Scientist: What surface of the target does this nanobody cover?

Colleague: The target is a thioesterase from the Terrabacteria group. The binder covers its N-terminal tail, the short helix and strand that follow, and a hydrophobic patch on a neighbouring helix. All structures and effects discussed here are computed predictions, plausible but unconfirmed by measurement.

Scientist: The target sequence is: MTRTEPSEFVAATDFVVDELNAVSLRGHVQLGTNHHTPWGVVHGGLFTTIVESAASIGASFAVNEYGQFAVGVHNATDFLRPGSSGLALVEATALHQGRTQQLWEVIITDDASSKVLARGQLRLLLNPRI

The starting nanobody, numbered sequentially rather than by an antibody scheme, is: QVQLVESGGGSVQAGGSLRLSCAASGTTLRSKALGWFRQAPGKEREGVAALIAVLGSTYYADSVKGRFTVSLDNAKNTVYLQMNSLKPEDTALYYCAADKIRLNPDYLPVEWAYWGQGTQVTVSA

Computed backbone of the complex, before any changes:
Amino acid sequence: MTRTEPSEFVAATDFVVDELNAVSLRGHVQLGTNHHTPWGVVHGGLFTTIVESAASIGASFAVNEYGQFAVGVHNATDFLRPGSSGLALVEATALHQGRTQQLWEVIITDDASSKVLARGQLRLLLNPRI
Amino acid sequence: QVQLVESGGGSVQAGGSLRLSCAASGTTLRSKALGWFRQAPGKEREGVAALIAVLGSTYYADSVKGRFTVSLDNAKNTVYLQMNSLKPEDTALYYCAADKIRLNPDYLPVEWAYWGQGTQVTVSA
């Protein structure tokens, strides 16, 4: 099947969206060695990329009915605990949904321990779809 | 409970057109990955087209690219497959399917969570 899709960079996150509405997204990723730095822990960039993707999908879903999509313009992600393996849960929540911009919070949690691995915010600009 | 119901199949001569519909209940298709699959007699089920509306992404099998178009009507919660320039080799049972959005997608039939019952398309020479 021929594809028109995002780069392999985004696909390499293995991120799965479980539930999506106009103000929230829940998803998950099964962390594994393909996500690791050479030091054997999950690369912080994985979390930053998931923050970007989760918030962008949530914000775009909220505005697609109005002929718009959302593009991230500032990503601030804190890496709070190292990840290594296992199920990570992703929760994205809209903090502000204005006419031209949105702000989303994304929290990534290790399922087994319930501890937060990363927390990020993404500010997005709303653009018309042509 | 998620249900997918296909319609719009039938018989047509080569070169003709058909539009398949797949209406959903128990889920909002706009938040899902959507796919069309087909199975001809004696063959394995194969992917035909896919759509992830929120990402603006569409995918087509090489054998149908340029002839088939997948689309979604949000208000009717219905995904369509417009099939133009039909050929006898397009004859098959066509299924719609839905799954979670996966950023590393796999369009093999075994990976999809919800399936319709199928609608027959027959293209005569």

What happens in the first round, with R30N, L55F and Y59W?

Colleague: Arg30 in CDR1 contacts the target's Phe61 and Glu65. In CDR2, Leu55 rests on target Ile57, and Tyr59 on target Arg3, Thr4 and Glu5. The variant comes out far behind in the prediction. It has no reliable pose, so contacts cannot tell us which mutation is responsible.

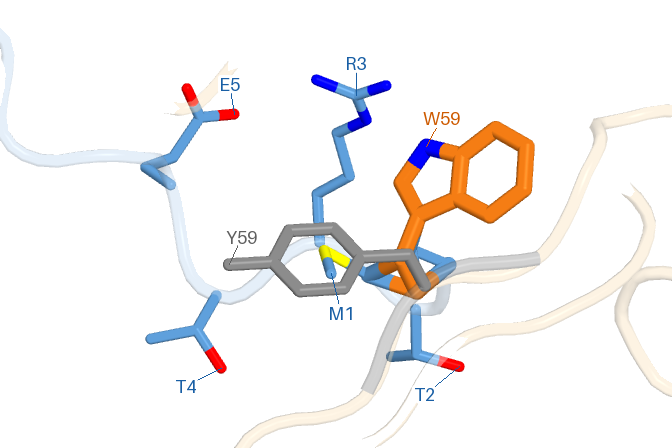
Y59W is shown beside target Met1 through Glu5, with the old side chain gray, the new one orange and target residues blue. Only one of the repeated predictions is pictured each time, with dashes for its possible hydrogen bonds; the text goes by what most predictions agree on, which may be fewer bonds.

Scientist: What about A53P, P105R and W112Y?

Colleague: Ala53 in CDR2 grazes target Asn64 and Arg129. In CDR3, Pro105 grazes target Arg3, and Trp112 has no lasting contact. The trio is predicted to bind better, giving the best design so far. Pro53 only brushes target Asn64, Arg105 brushes target Pro6, and Tyr112 stays unengaged, so the contacts don't explain the gain.

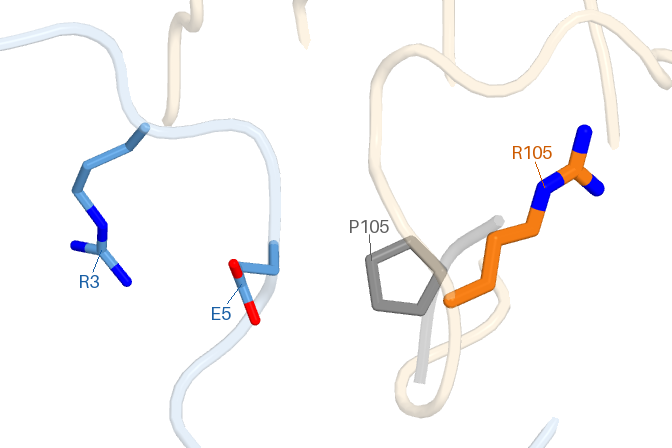
P105R is shown with target Arg3 and Glu5.

Scientist: Building on that, what does L103K do?

Colleague: Leu103 in CDR3 lies against target Val10 and Phe15 and pairs with the latter's backbone. Lysine is predicted to destabilize the complex and is dropped. It keeps the Phe15 contacts and adds backbone hydrogen bonds with target Thr13 and Asp14, but loses Val10. A charged group probably suits this hydrophobic spot poorly.

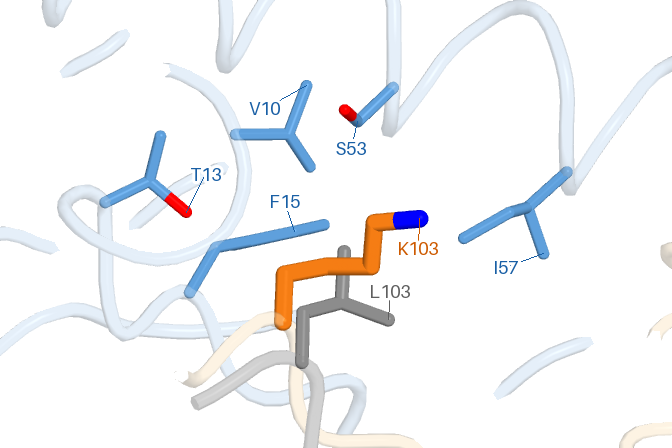
L103K is shown among target Val10, Thr13, Phe15, Ser53 and Ile57.

Scientist: And L108N?

Colleague: Leu108 in CDR3 leans on target Thr4. The prediction is essentially unchanged, so leucine stays. Asn108 finds no steady partner, and binder Tyr59 and Lys65 lose contact with target Arg3 and Thr2, respectively. These tail contacts seem to contribute little in this pose.

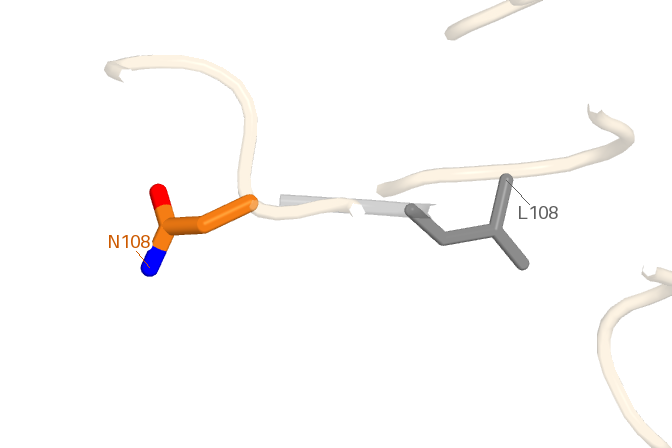
L108N is shown with the old binder laid onto the new pose and no target residue near enough to draw.

Scientist: How do Y59F, I101V and N104P fare?

Colleague: Tyr59 touches target Arg3. In CDR3, Ile101 meets target Val17 through packing and a backbone hydrogen bond, while Asn104 hydrogen-bonds to target Asp14. Predicted binding is much worse. Val101 preserves its contacts, but Phe59 and Pro104 hardly reach the target, although binder Arg105 gains a salt bridge to target Asp14. Proline cannot donate a hydrogen bond and restricts the loop, making it a plausible but unisolated cause.

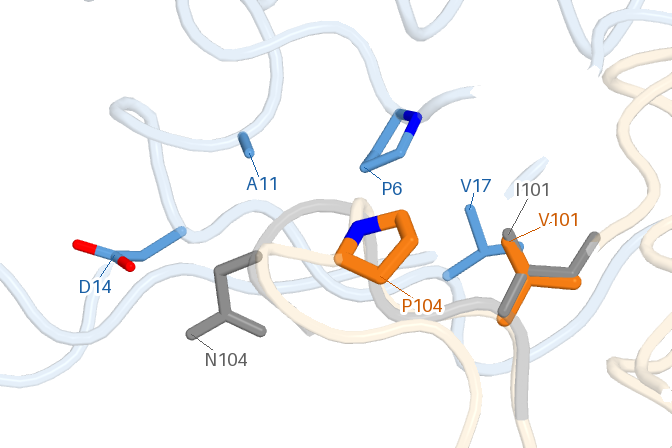
I101V and N104P are shown with target Pro6, Ala11, Asp14 and Val17.

Scientist: What comes of R30V, R102Y and L103F?

Colleague: Arg30 rests on target Phe61 and bonds to its backbone, Arg102 in CDR3 touches target Val16, and Leu103 covers target Val10 and Phe15. This set falls far behind in the prediction, without a dependable pose. The aromatic rings might crowd the target's strand, but their effects cannot be separated from that of R30V.

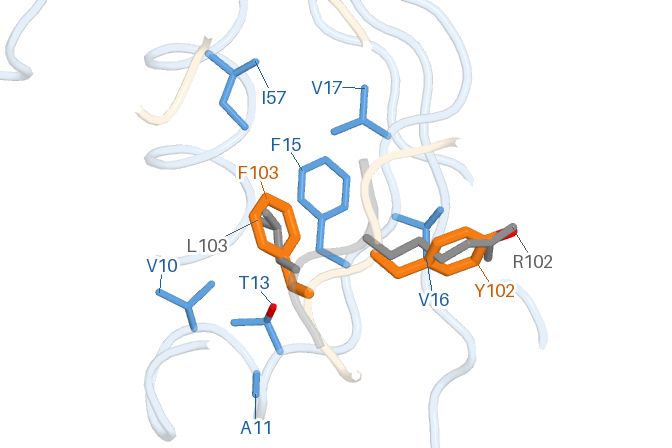
L103F and R102Y are shown with target residues including Val10, Phe15 and Val16.

Scientist: And a round with S31G, Y59F and I101E?

Colleague: Ser31 in CDR1 sits against target Leu20 and Phe61, Tyr59 against target Arg3, and Ile101 against target Val17. Together the mutations are predicted to destabilize the complex severely, and the binder's placement becomes uncertain. Putting glutamate's charge beside a hydrophobic valine is one possible cost.

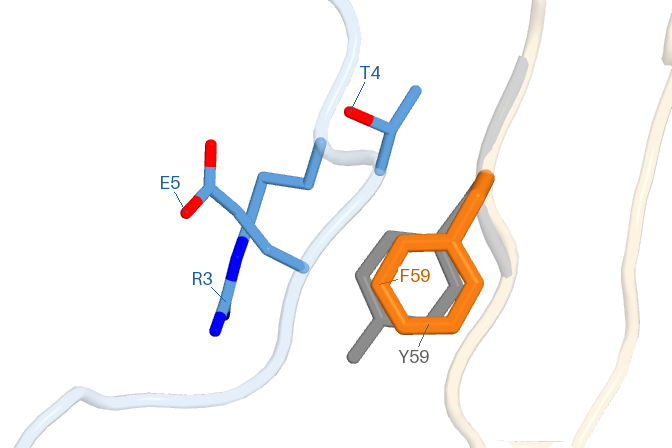
Y59F is shown near target Arg3, Thr4 and Glu5, with the variant laid onto the earlier design's pose.

Scientist: What about S31Q, I101Y and Y107F?

Colleague: Binder Ser31 and Ile101 have those same partners, while Tyr107 in CDR3 pairs with the backbone of target Thr4 and touches target Pro6. This variant is predicted to bind far worse, again with no trustworthy pose. Larger side chains may not fit at binder positions 31 and 101, though neither is tested alone.

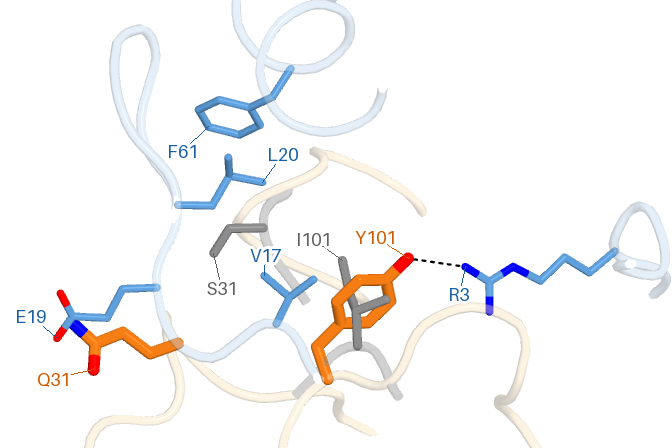
I101Y and S31Q are shown with target Arg3, Val17, Glu19, Leu20 and Phe61.

Scientist: How does Y59F do alongside L108N and P109S?

Colleague: Tyr59 contacts target Arg3, Leu108 contacts target Thr4, and Pro109 in CDR3 has no steady partner. The combination comes out ahead in the prediction, and all three are carried forward. Phe59 now lies against target Thr4 and Glu5, while Asn108 and Ser109 make no lasting contact. Altered ring packing or a freer loop could help. Y59F also appeared in two losing sets, so it is no guarantee of a gain.

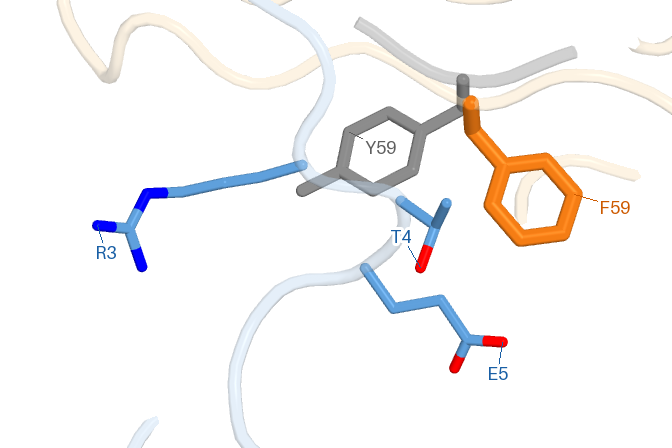
Y59F is shown beside target Arg3, Thr4 and Glu5.

Scientist: What does N104T do on that design?

Colleague: Asn104 touches target Ala11 and Asp14, hydrogen-bonding to the latter. Threonine is predicted to stabilize the complex and joins the best design so far. It still touches target Asp14, without the hydrogen bond, and the pose shifts. Framework Phe37 now meets target Thr2, and CDR2's Ala50 meets target Thr2 and Arg3, while binder Phe59 leaves target Glu5. The benefit is probably indirect, through a better seating of the tail.

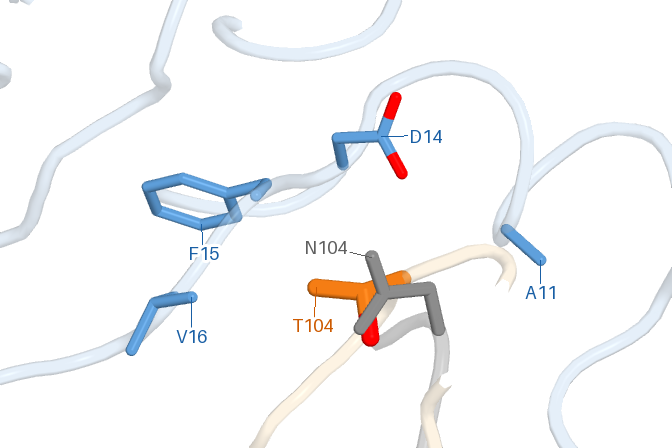
N104T is shown with target Ala11, Asp14, Phe15 and Val16.

Scientist: What follows from S57R, F59Y and R105Y?

Colleague: Ser57 in CDR2 hydrogen-bonds to target Thr4, and Phe59 touches target Thr2 and Thr4. By now Arg105 forms a salt bridge with target Asp14 and hydrogen bonds with target Ala11 and Asn34. The prediction puts this variant far behind. Tyr59 keeps target Thr4, but Arg57 and Tyr105 only skim the surface, and the pose moves, taking binder Phe37 and Ala50 off the tail. Losing the polar anchors at 57 and 105 likely contributes.

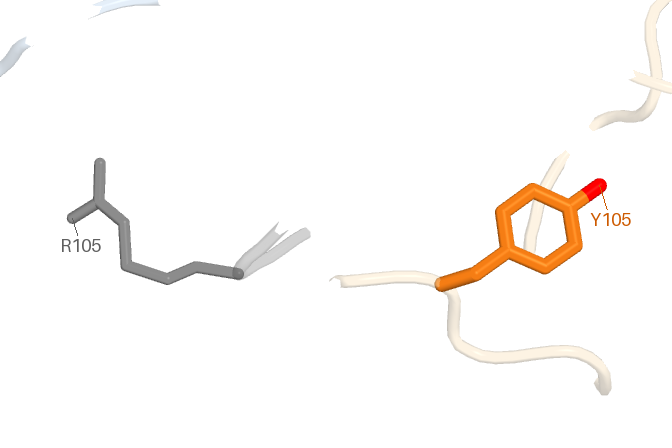
R105Y is shown with the old binder laid onto the new pose and no target residue within drawing range.

Scientist: And I101L, R102N and N108L?

Colleague: Ile101 holds target Val17, and Arg102 touches target Val16 while lying near the like charge of target Arg3. Asn108 now hydrogen-bonds to the backbone of target Met1 and Arg3. The set is predicted to destabilize the complex greatly. Leu101 and Asn102 keep the strand contacts, but Leu108 loses its hold, the pose shifts, and binder Phe37 and Ala50 release the tail. Asparagine at 108, neutral earlier, may have come to matter once the tail moved within reach.

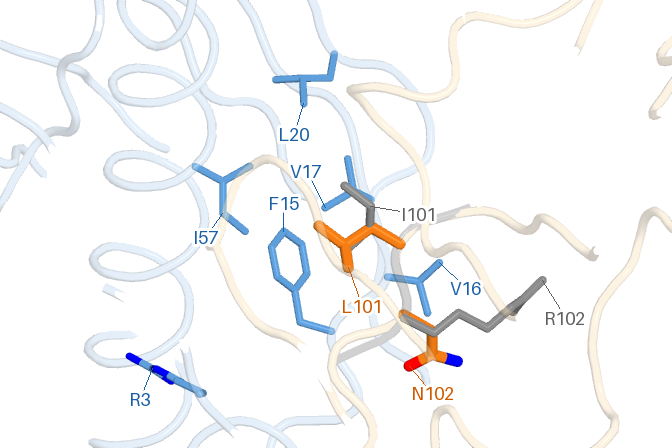
I101L and R102N are shown with target residues including Arg3, Val16 and Val17.

Scientist: What does R30V do alone?

Colleague: Arg30 lies on target Phe61, bonds to its backbone and forms a salt bridge with target Glu65. With valine, the design is predicted to bind worse. Val30 touches target Phe61 and Asn64 but makes neither polar interaction, and binder Asn108 loses a hydrogen bond to target Met1. Packing alone apparently cannot replace arginine's reach and charge.

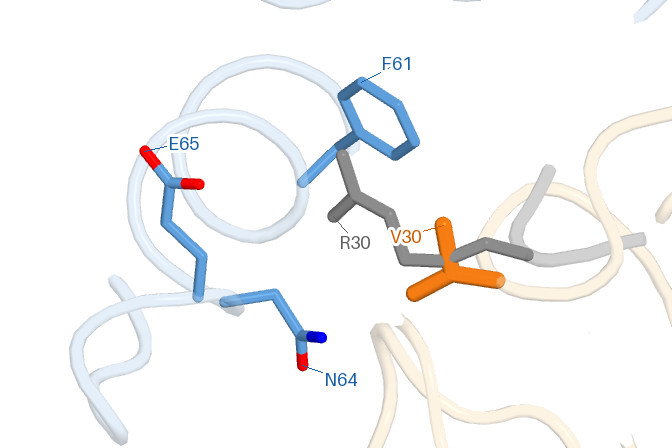
R30V is shown with target Phe61, Asn64 and Glu65.

Scientist: How about L51I, S57V and L103M?

Colleague: Leu51 in CDR2 grazes target Thr4, Ser57 hydrogen-bonds to it, and Leu103 covers target Val10 and Phe15. This round ends far behind in the prediction. Met103 retains that packing but loses a backbone bond to target Asp14. Ile51 and Val57 have no steady contact, and the shifted pose separates binder Phe37 and Ala50 from the tail. Removing serine's hydroxyl may be part of the cause.

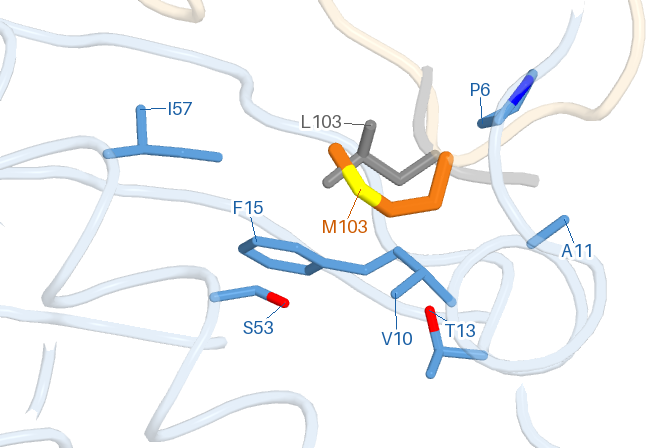
L103M is shown among target residues including Val10, Phe15 and Ile57.

Scientist: And G56F, F59S and D99Y?

Colleague: Gly56 in CDR2 just reaches target Arg129, Phe59 rests on target Thr2 and Thr4, and Asp99 in CDR3 forms a salt bridge with target Arg3. Binding is predicted to worsen. Phe56 gains packing against target Asn64 and Arg129, and Ser59 bonds to the tail's backbone. However, Tyr99 loses the salt bridge, binder Phe37 and Ala50 leave target Thr2, and binder Ser57 loses its hydrogen bond. Those losses probably outweigh the additions.

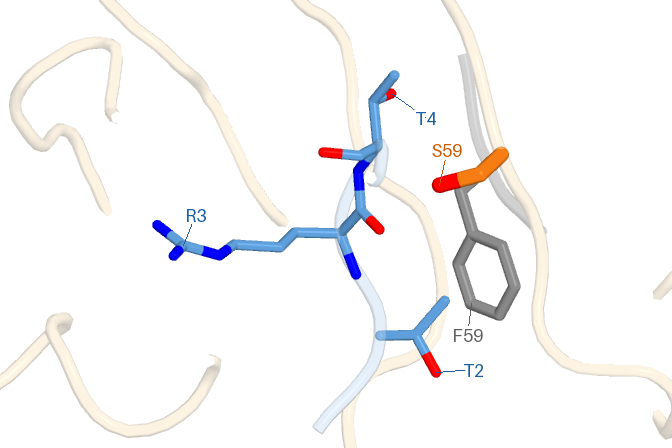
F59S is shown with target Thr2, Arg3 and Thr4.

Scientist: Which design is best overall?

Colleague: The one carrying A53P, Y59F, N104T, P105R, L108N, P109S and W112Y. It is predicted to bind far better than the start, with a confidently modelled interface. Its sequence is: QVQLVESGGGSVQAGGSLRLSCAASGTTLRSKALGWFRQAPGKEREGVAALIPVLGSTFYADSVKGRFTVSLDNAKNTVYLQMNSLKPEDTALYYCAADKIRLTRDYNSVEYAYWGQGTQVTVSA

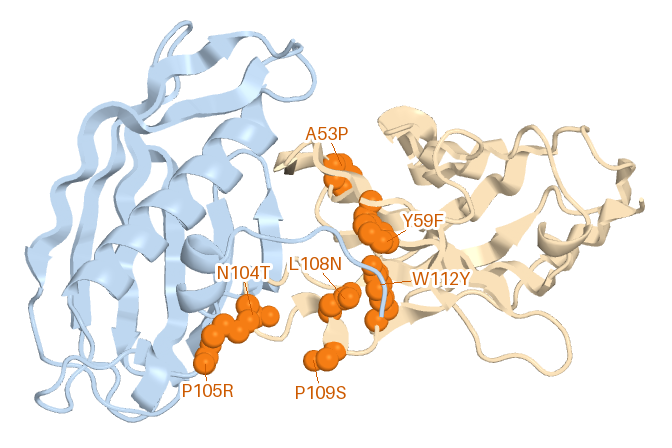
The whole final complex is shown with the target pale blue, the binder pale orange and side chains that differ from the start as orange spheres.

Scientist: So what does this target want from a binder?

Colleague: The predictions favor a CDR3 that pairs its backbone with target Asp14, Phe15 and Val17, presenting aliphatic side chains at binder positions 101 and 103. Binder Ser31 and Val54 cover the hydrophobic patch around target Phe61. Complementary charges surround this core: binder Arg30, Asp99, Lys100 and Arg105 meet target Glu65, Arg3, Asp18 and Asp14, respectively.

They also favor Thr104 and a pose that cradles the target's tail, with aromatic packing from binder Phe37, Phe59, Tyr107 and Tyr112 and hydrogen bonds from binder Ser57 and Asn108. Support is clearest for binder Arg30, Leu103 and Thr104, each preferred in a single-mutation comparison. The predictions argue against lysine at 103 and valine at 30 and, less directly, against charge or extra bulk at 101, proline at 104, and replacing the polar side chains that hold the tail.